Scientist: The target is a surface-adhesin E family protein from Chromobacterium.

Target sequence: MKKALIACLLFASASTFAATWETTYYNVKQGYLFVDSESLNETAGTTKMWTLFAPSIPFDRLGEGYSYRKILHVINCKERTAAITKAVYYDLDNVAHDAKVDDSSAQVIVPDSENDFLWKYACKPEARKDLAIHTNNVSEFLAKQVQNTKQNIIQFQTQK

Starting minibinder: MIYGFAEIKAKKGKKSITLLLFLDEKKKKQSPETVKKMVREGIDYILEYFPELTEDDITVEYEN

Predicted complex (target, then binder):
């Protein structure tokens, strides 16, 4: 009998869970913002994290043709700056497309902006429970978002 | 009743749009008062975006 089978069983209980999305805020005129709490990676005073944005009316910007997007943010806690280093757009069939980031330079965070919220989330770990809550239904929400986006885009394209 | 989702649907002629609300976004369903506010804001946003519509053109569907 191979001893390796016993060792594999001890670690085979490791999770098959997807990313852990936490709901941060809702604005009816913008949409929903989520943060992947397990993606946080702090190195040398900066924190990287993945966010997900699902717009309320995905067609409102004239045929961009996406249902939601994921963005890799880089937050400098001391300097209070934010940068975007990667963007992934999900189309009407839920297929991911990498987008070119034209400007990945750090920008000073505007008070009460989306980046100000992300700075608080990244840099104030003691406050995270008040800023965001683990959400189990995100995959179901995104499936509805894709279906809704597809229907909205098709109808407005045929009207124009 | 507290729901997981709501769809605010507007239709007039061949035009239609749906705004999706995530009512169970924080591991708990929103209070009835909060849901009413979220739905009212969504209806108002649709009417602002499509001023040719009226509230008679709008329905709200809830889902668990």
């Amino acid at each position: 009998m191979k001893k390796a089978l016993i060792a594999c069983l001890l670690f085979a209980s490791a999770s098959t869970f997807a990313a852990t999305w936490e709901t941060t805020y809702y604005n009816v005129k913008q949409g929903y913002l989520f943060v992947d709490s397990e993606s946080l990676n702090e190195t040398a005073g900066t924190t990287k994290m993945w966010t997900l944005f699902a717009p309320s009316i995905p067609f409102d910007r004239l045929g961009e043709g996406y249902s939601y997007r994921k963005i890799l943010h880089v937050i400098n806690c001391k300097e209070r700056t934010a940068a975007i280093t990667k963007a992934v757009y999900y189309d009407l069939d839920n297929v991911a497309h990498d987008a070119k980031v034209d400007d990945s330079s750090a920008q000073v965070i505007v008070p009460d902006s989306e980046n100000d919220f992300l700075w608080k989330y990244a840099c104030k770990p003691e406050a995270r429970k008040d800023l965001a809550i683990h959400t189990n239904n995100v995959s179901e929400f995104l499936a509805k978002q894709v279906q809704n986006t597809k229907q909205n885009i098709i109808q407005f394209q045929t009207q124009k | 009743m507290i729901y997981g989702f709501a769809e605010i649907k507007a239709k007039k002629g061949k035009k239609s749009i749906t705004l999706l609300l995530f009512l169970d976004e924080k591991k708990k369903k929103q209070s009835p008062e909060t849901v009413k506010k979220m739905v009212r804001e969504g209806i108002d946003y649709i009417l602002e975006y499509f001023p040719e519509l009226t509230e008679d053109d709008i329905t709200v569907e809830y889902e668990n």

All structures and binding effects here come from computation, not measurement.

The first variant changes the binder with F5L and E41T. What happens?

Colleague: Binder F5, on the first strand, rests against target E140, F141 and K144, while E41, on the binder's helix, touches target V28. The variant ranks lower than the starting design, our reference until something outranks it. Its placement is uncertain, so its contacts are unknown. Leucine may cover the patch less well than a ring, but either edit could be responsible.

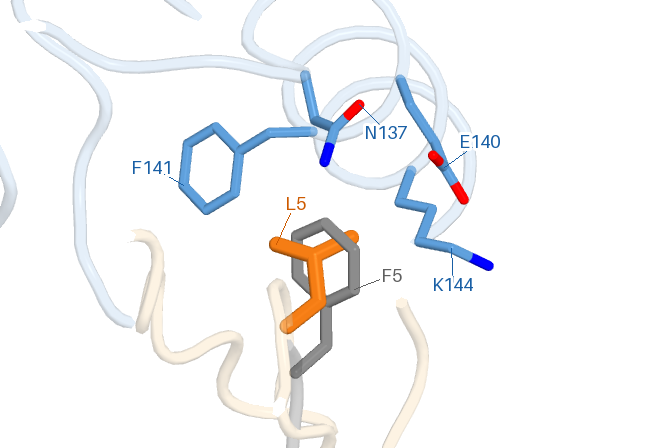
F5L beside target E140, F141 and K144, with the old side chain gray, the new one orange and target residues blue. Each close-up shows one of several predicted models, with close polar atoms joined by dashes; some don't hold up in repeat predictions, and the text doesn't count them.

Scientist: What about F5W with E48P?

Colleague: Besides replacing the same ring, this removes helix residue E48, which forms a salt bridge with target K29. The ranking drops, and no reliable binding position emerges. Tryptophan might be too bulky, while proline gives up the charge and may distort the helix.

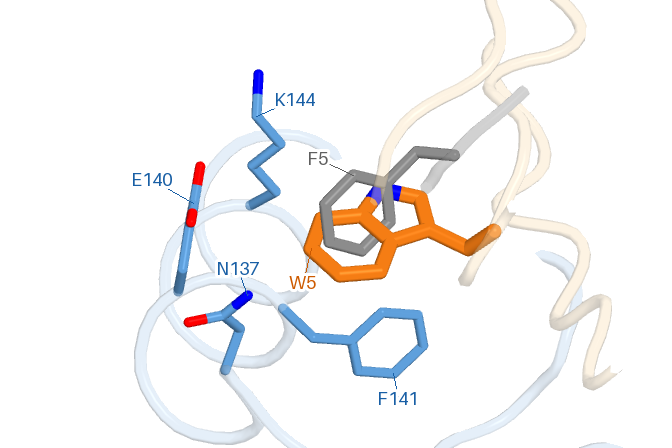
F5W near target E140, F141 and K144.

Scientist: And S16G with N64D?

Colleague: Binder S16, on the second strand, hydrogen bonds to target Q155 through both backbone and side chain. The terminal N64 only grazes target E140. This pair ranks lower, with its docking unresolved. Glycine has no hydroxyl and could loosen the strand, though aspartate near the acidic E140 might also hurt.

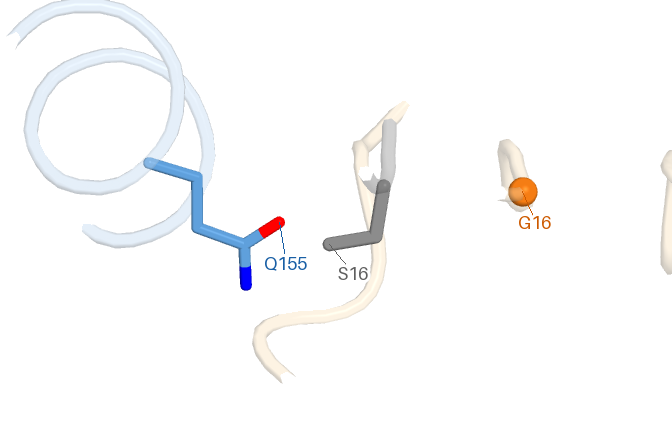
S16G beside target Q155, with the variant laid onto the earlier design's pose.

Scientist: Suppose the helix gets Y45R and E48R.

Colleague: Binder Y45 lies against target V28, K29 and I57, and E48 pairs with that same lysine. The result ranks far lower and cannot be placed with confidence. Plausibly, K29 repels the arginines that replace an aromatic ring and a complementary charge.

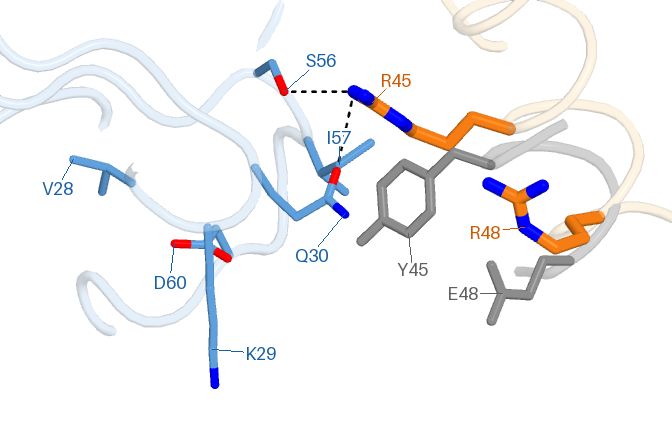
Y45R and E48R near target V28, K29 and I57.

Scientist: How do F5K and S16L fare?

Colleague: They replace the ring beside target F141 and the hydroxyl bonded to target Q155. The variant falls far below the reference. There is no trustworthy geometry to inspect, but lysine could be unwelcome near target K144, and leucine's side chain cannot hydrogen bond.

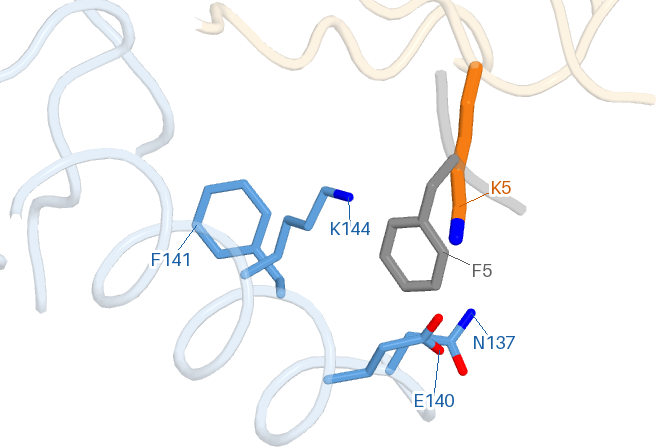
F5K alongside target E140, F141 and K144.

Scientist: What comes of F5Y with L20T?

Colleague: Binder L20, on the second strand, shares target F141 and K144 with F5. Together the edits rank lower, leaving the binding arrangement unclear. Both add a hydroxyl to a largely nonpolar cluster, which may be costly to bury, but tyrosine cannot be judged separately.

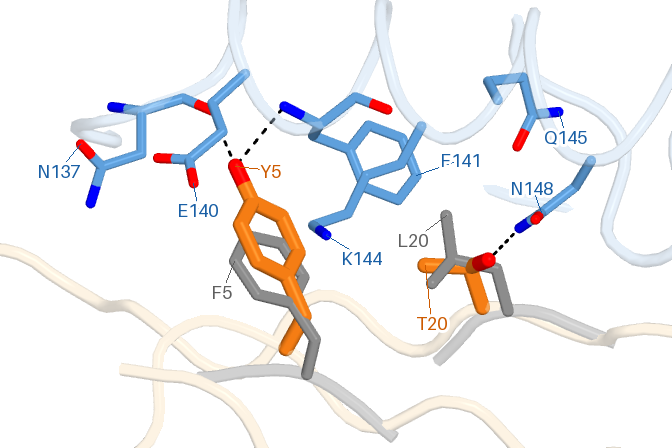
L20T and F5Y with target F141, K144 and Q145.

Scientist: How about I17L and E25A?

Colleague: Binder I17, on the second strand, touches target I57 and F156. Loop residue E25 sits against target T23 and Y32, with backbone hydrogen bonds to T23 and T135. This variant ranks far higher and becomes the reference.

A25 keeps those loop contacts, so they do not require glutamate, and L17 keeps F156 but leaves I57. Binder K15 and L53 now reach target F156, and binder F22 reaches target V138. Meanwhile, binder K15 and E41 part from target Q159 and V28, respectively. The gain may reflect better packing around F156, removal of a partly buried charge, or both.

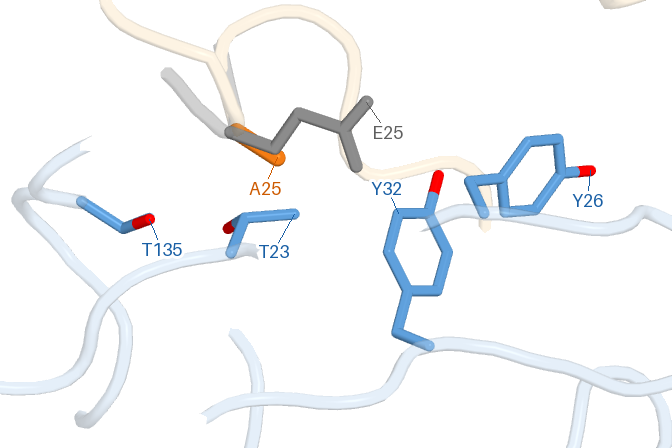
E25A among target T23, Y26, Y32 and T135.

Scientist: From there, what do K15R and K26F do?

Colleague: Binder K15, on the second strand, touches target Q155 and F156 and hydrogen bonds to the Q155 backbone. Loop residue K26 meets target T23 and I133. The pair ranks higher, and both edits carry forward.

R15 lies against F156 and bonds to its backbone instead. F26 spreads over target T23, T24, Y25, Y26 and I133. A ring probably suits that partly aromatic surface, and arginine is a good donor to backbone carbonyls, so either could contribute.

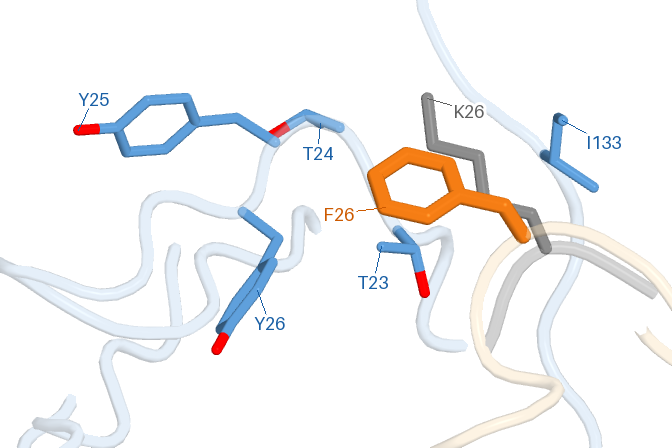
K26F beside target T23, Y25, Y26 and I133.

Scientist: What about F5Q with E52Q?

Colleague: Binder F5 still covers target E140, F141 and K144, whereas loop residue E52 has no lasting target contact. This one ranks far lower. Q5 touches and hydrogen bonds to K144 but loses E140 and F141, and binder F22 loses target N137. Q52 stays off the interface. The likeliest reading is that a hydrogen bond cannot replace the ring's packing, although E52Q may matter too.

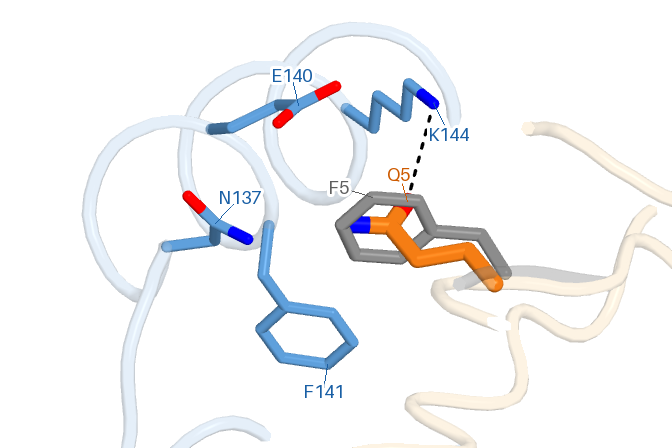
F5Q near target N137, E140, F141 and K144.

Scientist: And I46L alone?

Colleague: I46 is in the binder's helix and makes no consistent contact with the target. Leucine ranks higher, giving a new reference. L46 has no consistent contact either, so the contacts don't explain the gain. Perhaps it improves the binder's internal packing.

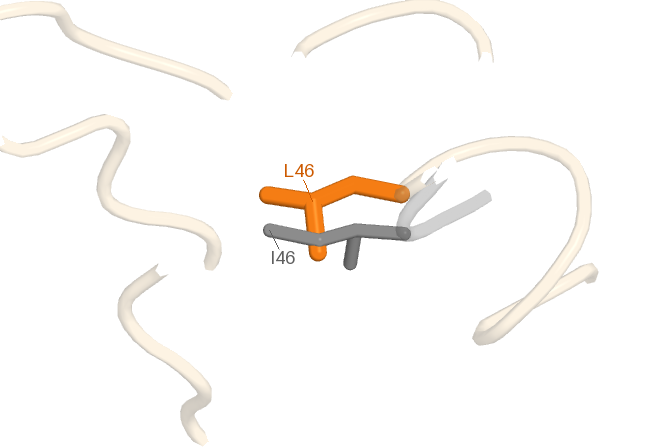
I46L in the binder, with no target residue close enough to draw.

Scientist: What does Y49L do?

Colleague: Helix residue Y49 nestles against target I57, F59, D60 and F156 and hydrogen bonds to D60. The ranking is essentially unchanged, and the reference keeps tyrosine. L49 retains only I57. Binder E41 regains target V28, while binder L19 loses target S56. Tyrosine's extensive contacts apparently add little over leucine, perhaps because water competes for its hydrogen bond.

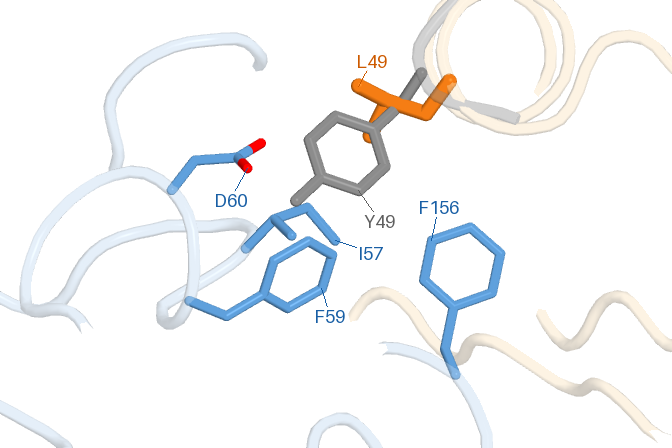
Y49L with target I57, F59, D60 and F156.

Scientist: How does R15I compare?

Colleague: In this reference, binder R15 hydrogen bonds to the backbones of target F156 and Q159, and lies along those residues and K160. Isoleucine ranks lower. It merely brushes Q159. Binder S16 also loses its backbone bond to target Q155, and binder L17 loses target F59 and N152. Arginine's reach and donor groups seem to secure this end of the strand in a way a short, nonpolar side chain cannot.

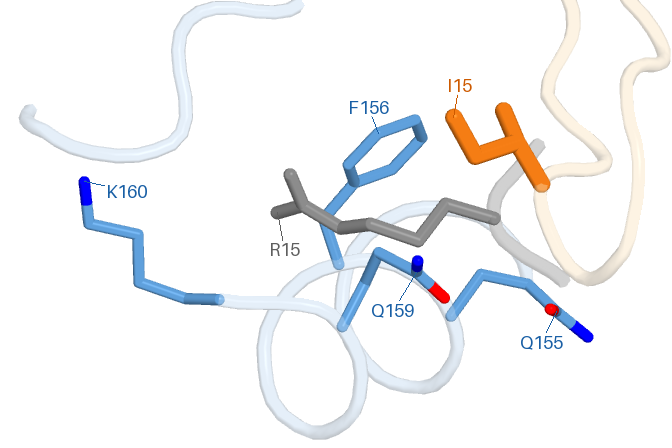
R15I near target Q155, F156, Q159 and K160.

Scientist: And D24P?

Colleague: Binder D24, in the loop, now makes only glancing contact with target T135. The variant ranks about level with the reference and is not kept. P24 skims target T135 and N136. Binder A25 and F26 lose their hydrogen bond and packing, respectively, with target T23, and binder L17 loses target F59. The loop seems to tolerate proline without a net benefit.

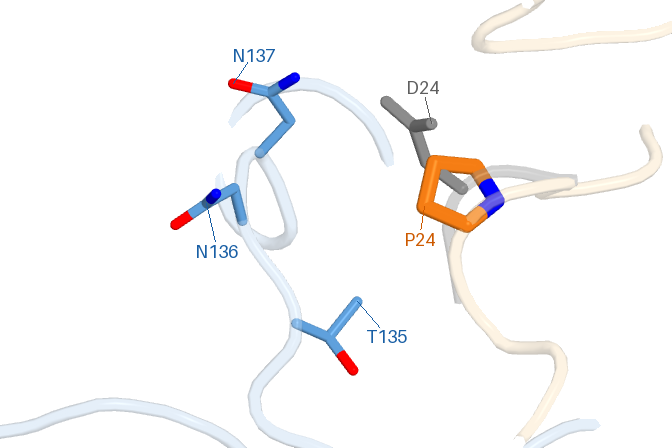
D24P beside target T135, N136 and N137.

Scientist: What happens with F22W and Y49K?

Colleague: Binder F22, on the second strand, sits among target Y32, F34, T135, N137, V138 and F141, with a backbone hydrogen bond to Y32. Binder Y49 spans target I57, F59, D60 and F156. The combination ranks far lower.

W22 keeps the same partners, and K49 touches only I57. Binder S16 loses its bonds to target Q155 and L17 loses target F59, though binder L21 gains target Y26. Leucine at 49 shed the same contacts as lysine without penalty, so I suspect lysine's charge, or tryptophan's bulk shifting the strand.

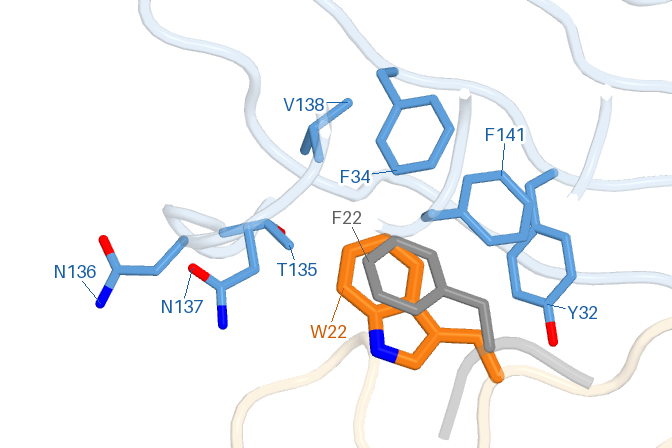
F22W among target Y32, F34, V138 and F141.

Scientist: What about R15K with F22L?

Colleague: These replace the arginine bonded to target F156 and Q159 and the ring in that same pocket. The variant lands far below the reference. K15 touches F156 and Q159 without the hydrogen bonds. L22 keeps target Y32, F34 and F141 but no longer reaches T135, N137 or V138.

Binder F5 picks up N137, while binder L19 loses target S56, A25 its bond to target T23, and F26 its contact with target Y26. An underfilled pocket and a looser strand end could both contribute.

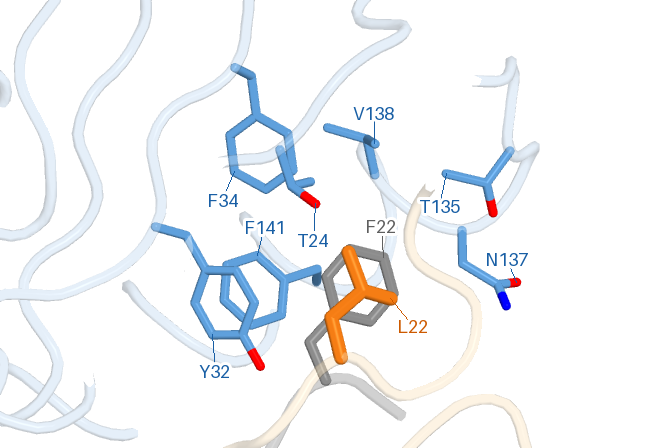
F22L with target Y32, F34, T135, V138 and F141.

Scientist: And R15V with Y49M?

Colleague: Binder R15 and Y49 both touch target F156, with R15 also reaching Q159 and K160, and Y49 reaching I57, F59 and D60. The ranking is far lower. V15 scarcely meets target Q155 and Q159, and M49 has no stable contact. Binder S16 loses its backbone bond to Q155 and M38 leaves target Y26, although binder L19 gains target I57. Valine probably shares isoleucine's shortcomings, and losing contact at 49 may compound them.

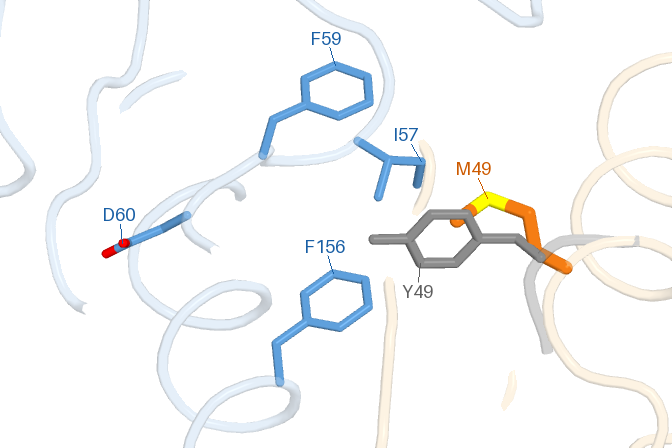
Y49M near target I57, F59, D60 and F156.

Scientist: Which design is best overall?

Colleague: The one carrying K15R, I17L, E25A, K26F and I46L. It ranks far higher than the start, and its interface is confidently predicted.

Final sequence: MIYGFAEIKAKKGKRSLTLLLFLDAFKKKQSPETVKKMVREGIDYLLEYFPELTEDDITVEYEN

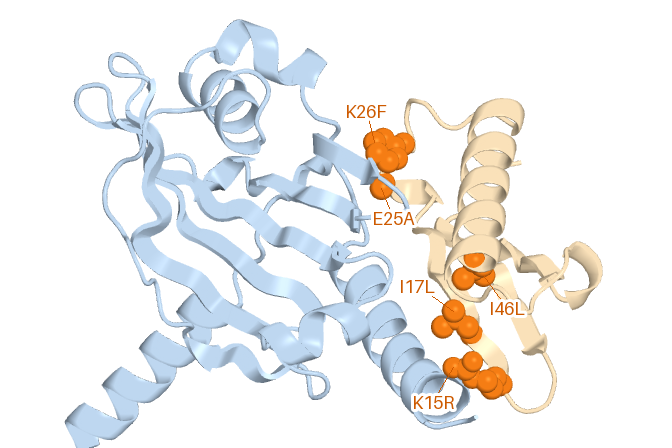
The final complex, with the target pale blue, the binder pale orange and side chains that differ from the start as orange spheres.

Scientist: So what does this target want from a binder?

Colleague: The predictions favor nonpolar packing around target F141, supplied by binder F5, L20 and F22, with F22 also meeting target Y32 and F34. Every variant replacing one of these ranks lower, though each carries a second edit. They also favor a hydrogen-bonded second strand: arginine at 15 reaching the target's backbone at F156 and Q159, serine at 16 pairing with target Q155, and the unedited T18 bonding through its backbone to target N148 and N152.

Leucine at 17, alanine at 25 and phenylalanine at 26 belong to favored pairs, while leucine at 46 helps on its own. On the helix, the favored design keeps aromatic Y45 and acidic E48 beside target K29. Position 49 accepts tyrosine or leucine, and loop position 24 tolerates proline.

The predictions argue against short, branched side chains at 15. More tentatively, since the edits come paired, they disfavor polar residues at 5 or 20, resizing F5 or F22, glycine or leucine at 16, proline at 48, lysine or methionine at 49, and positive charges facing target K29.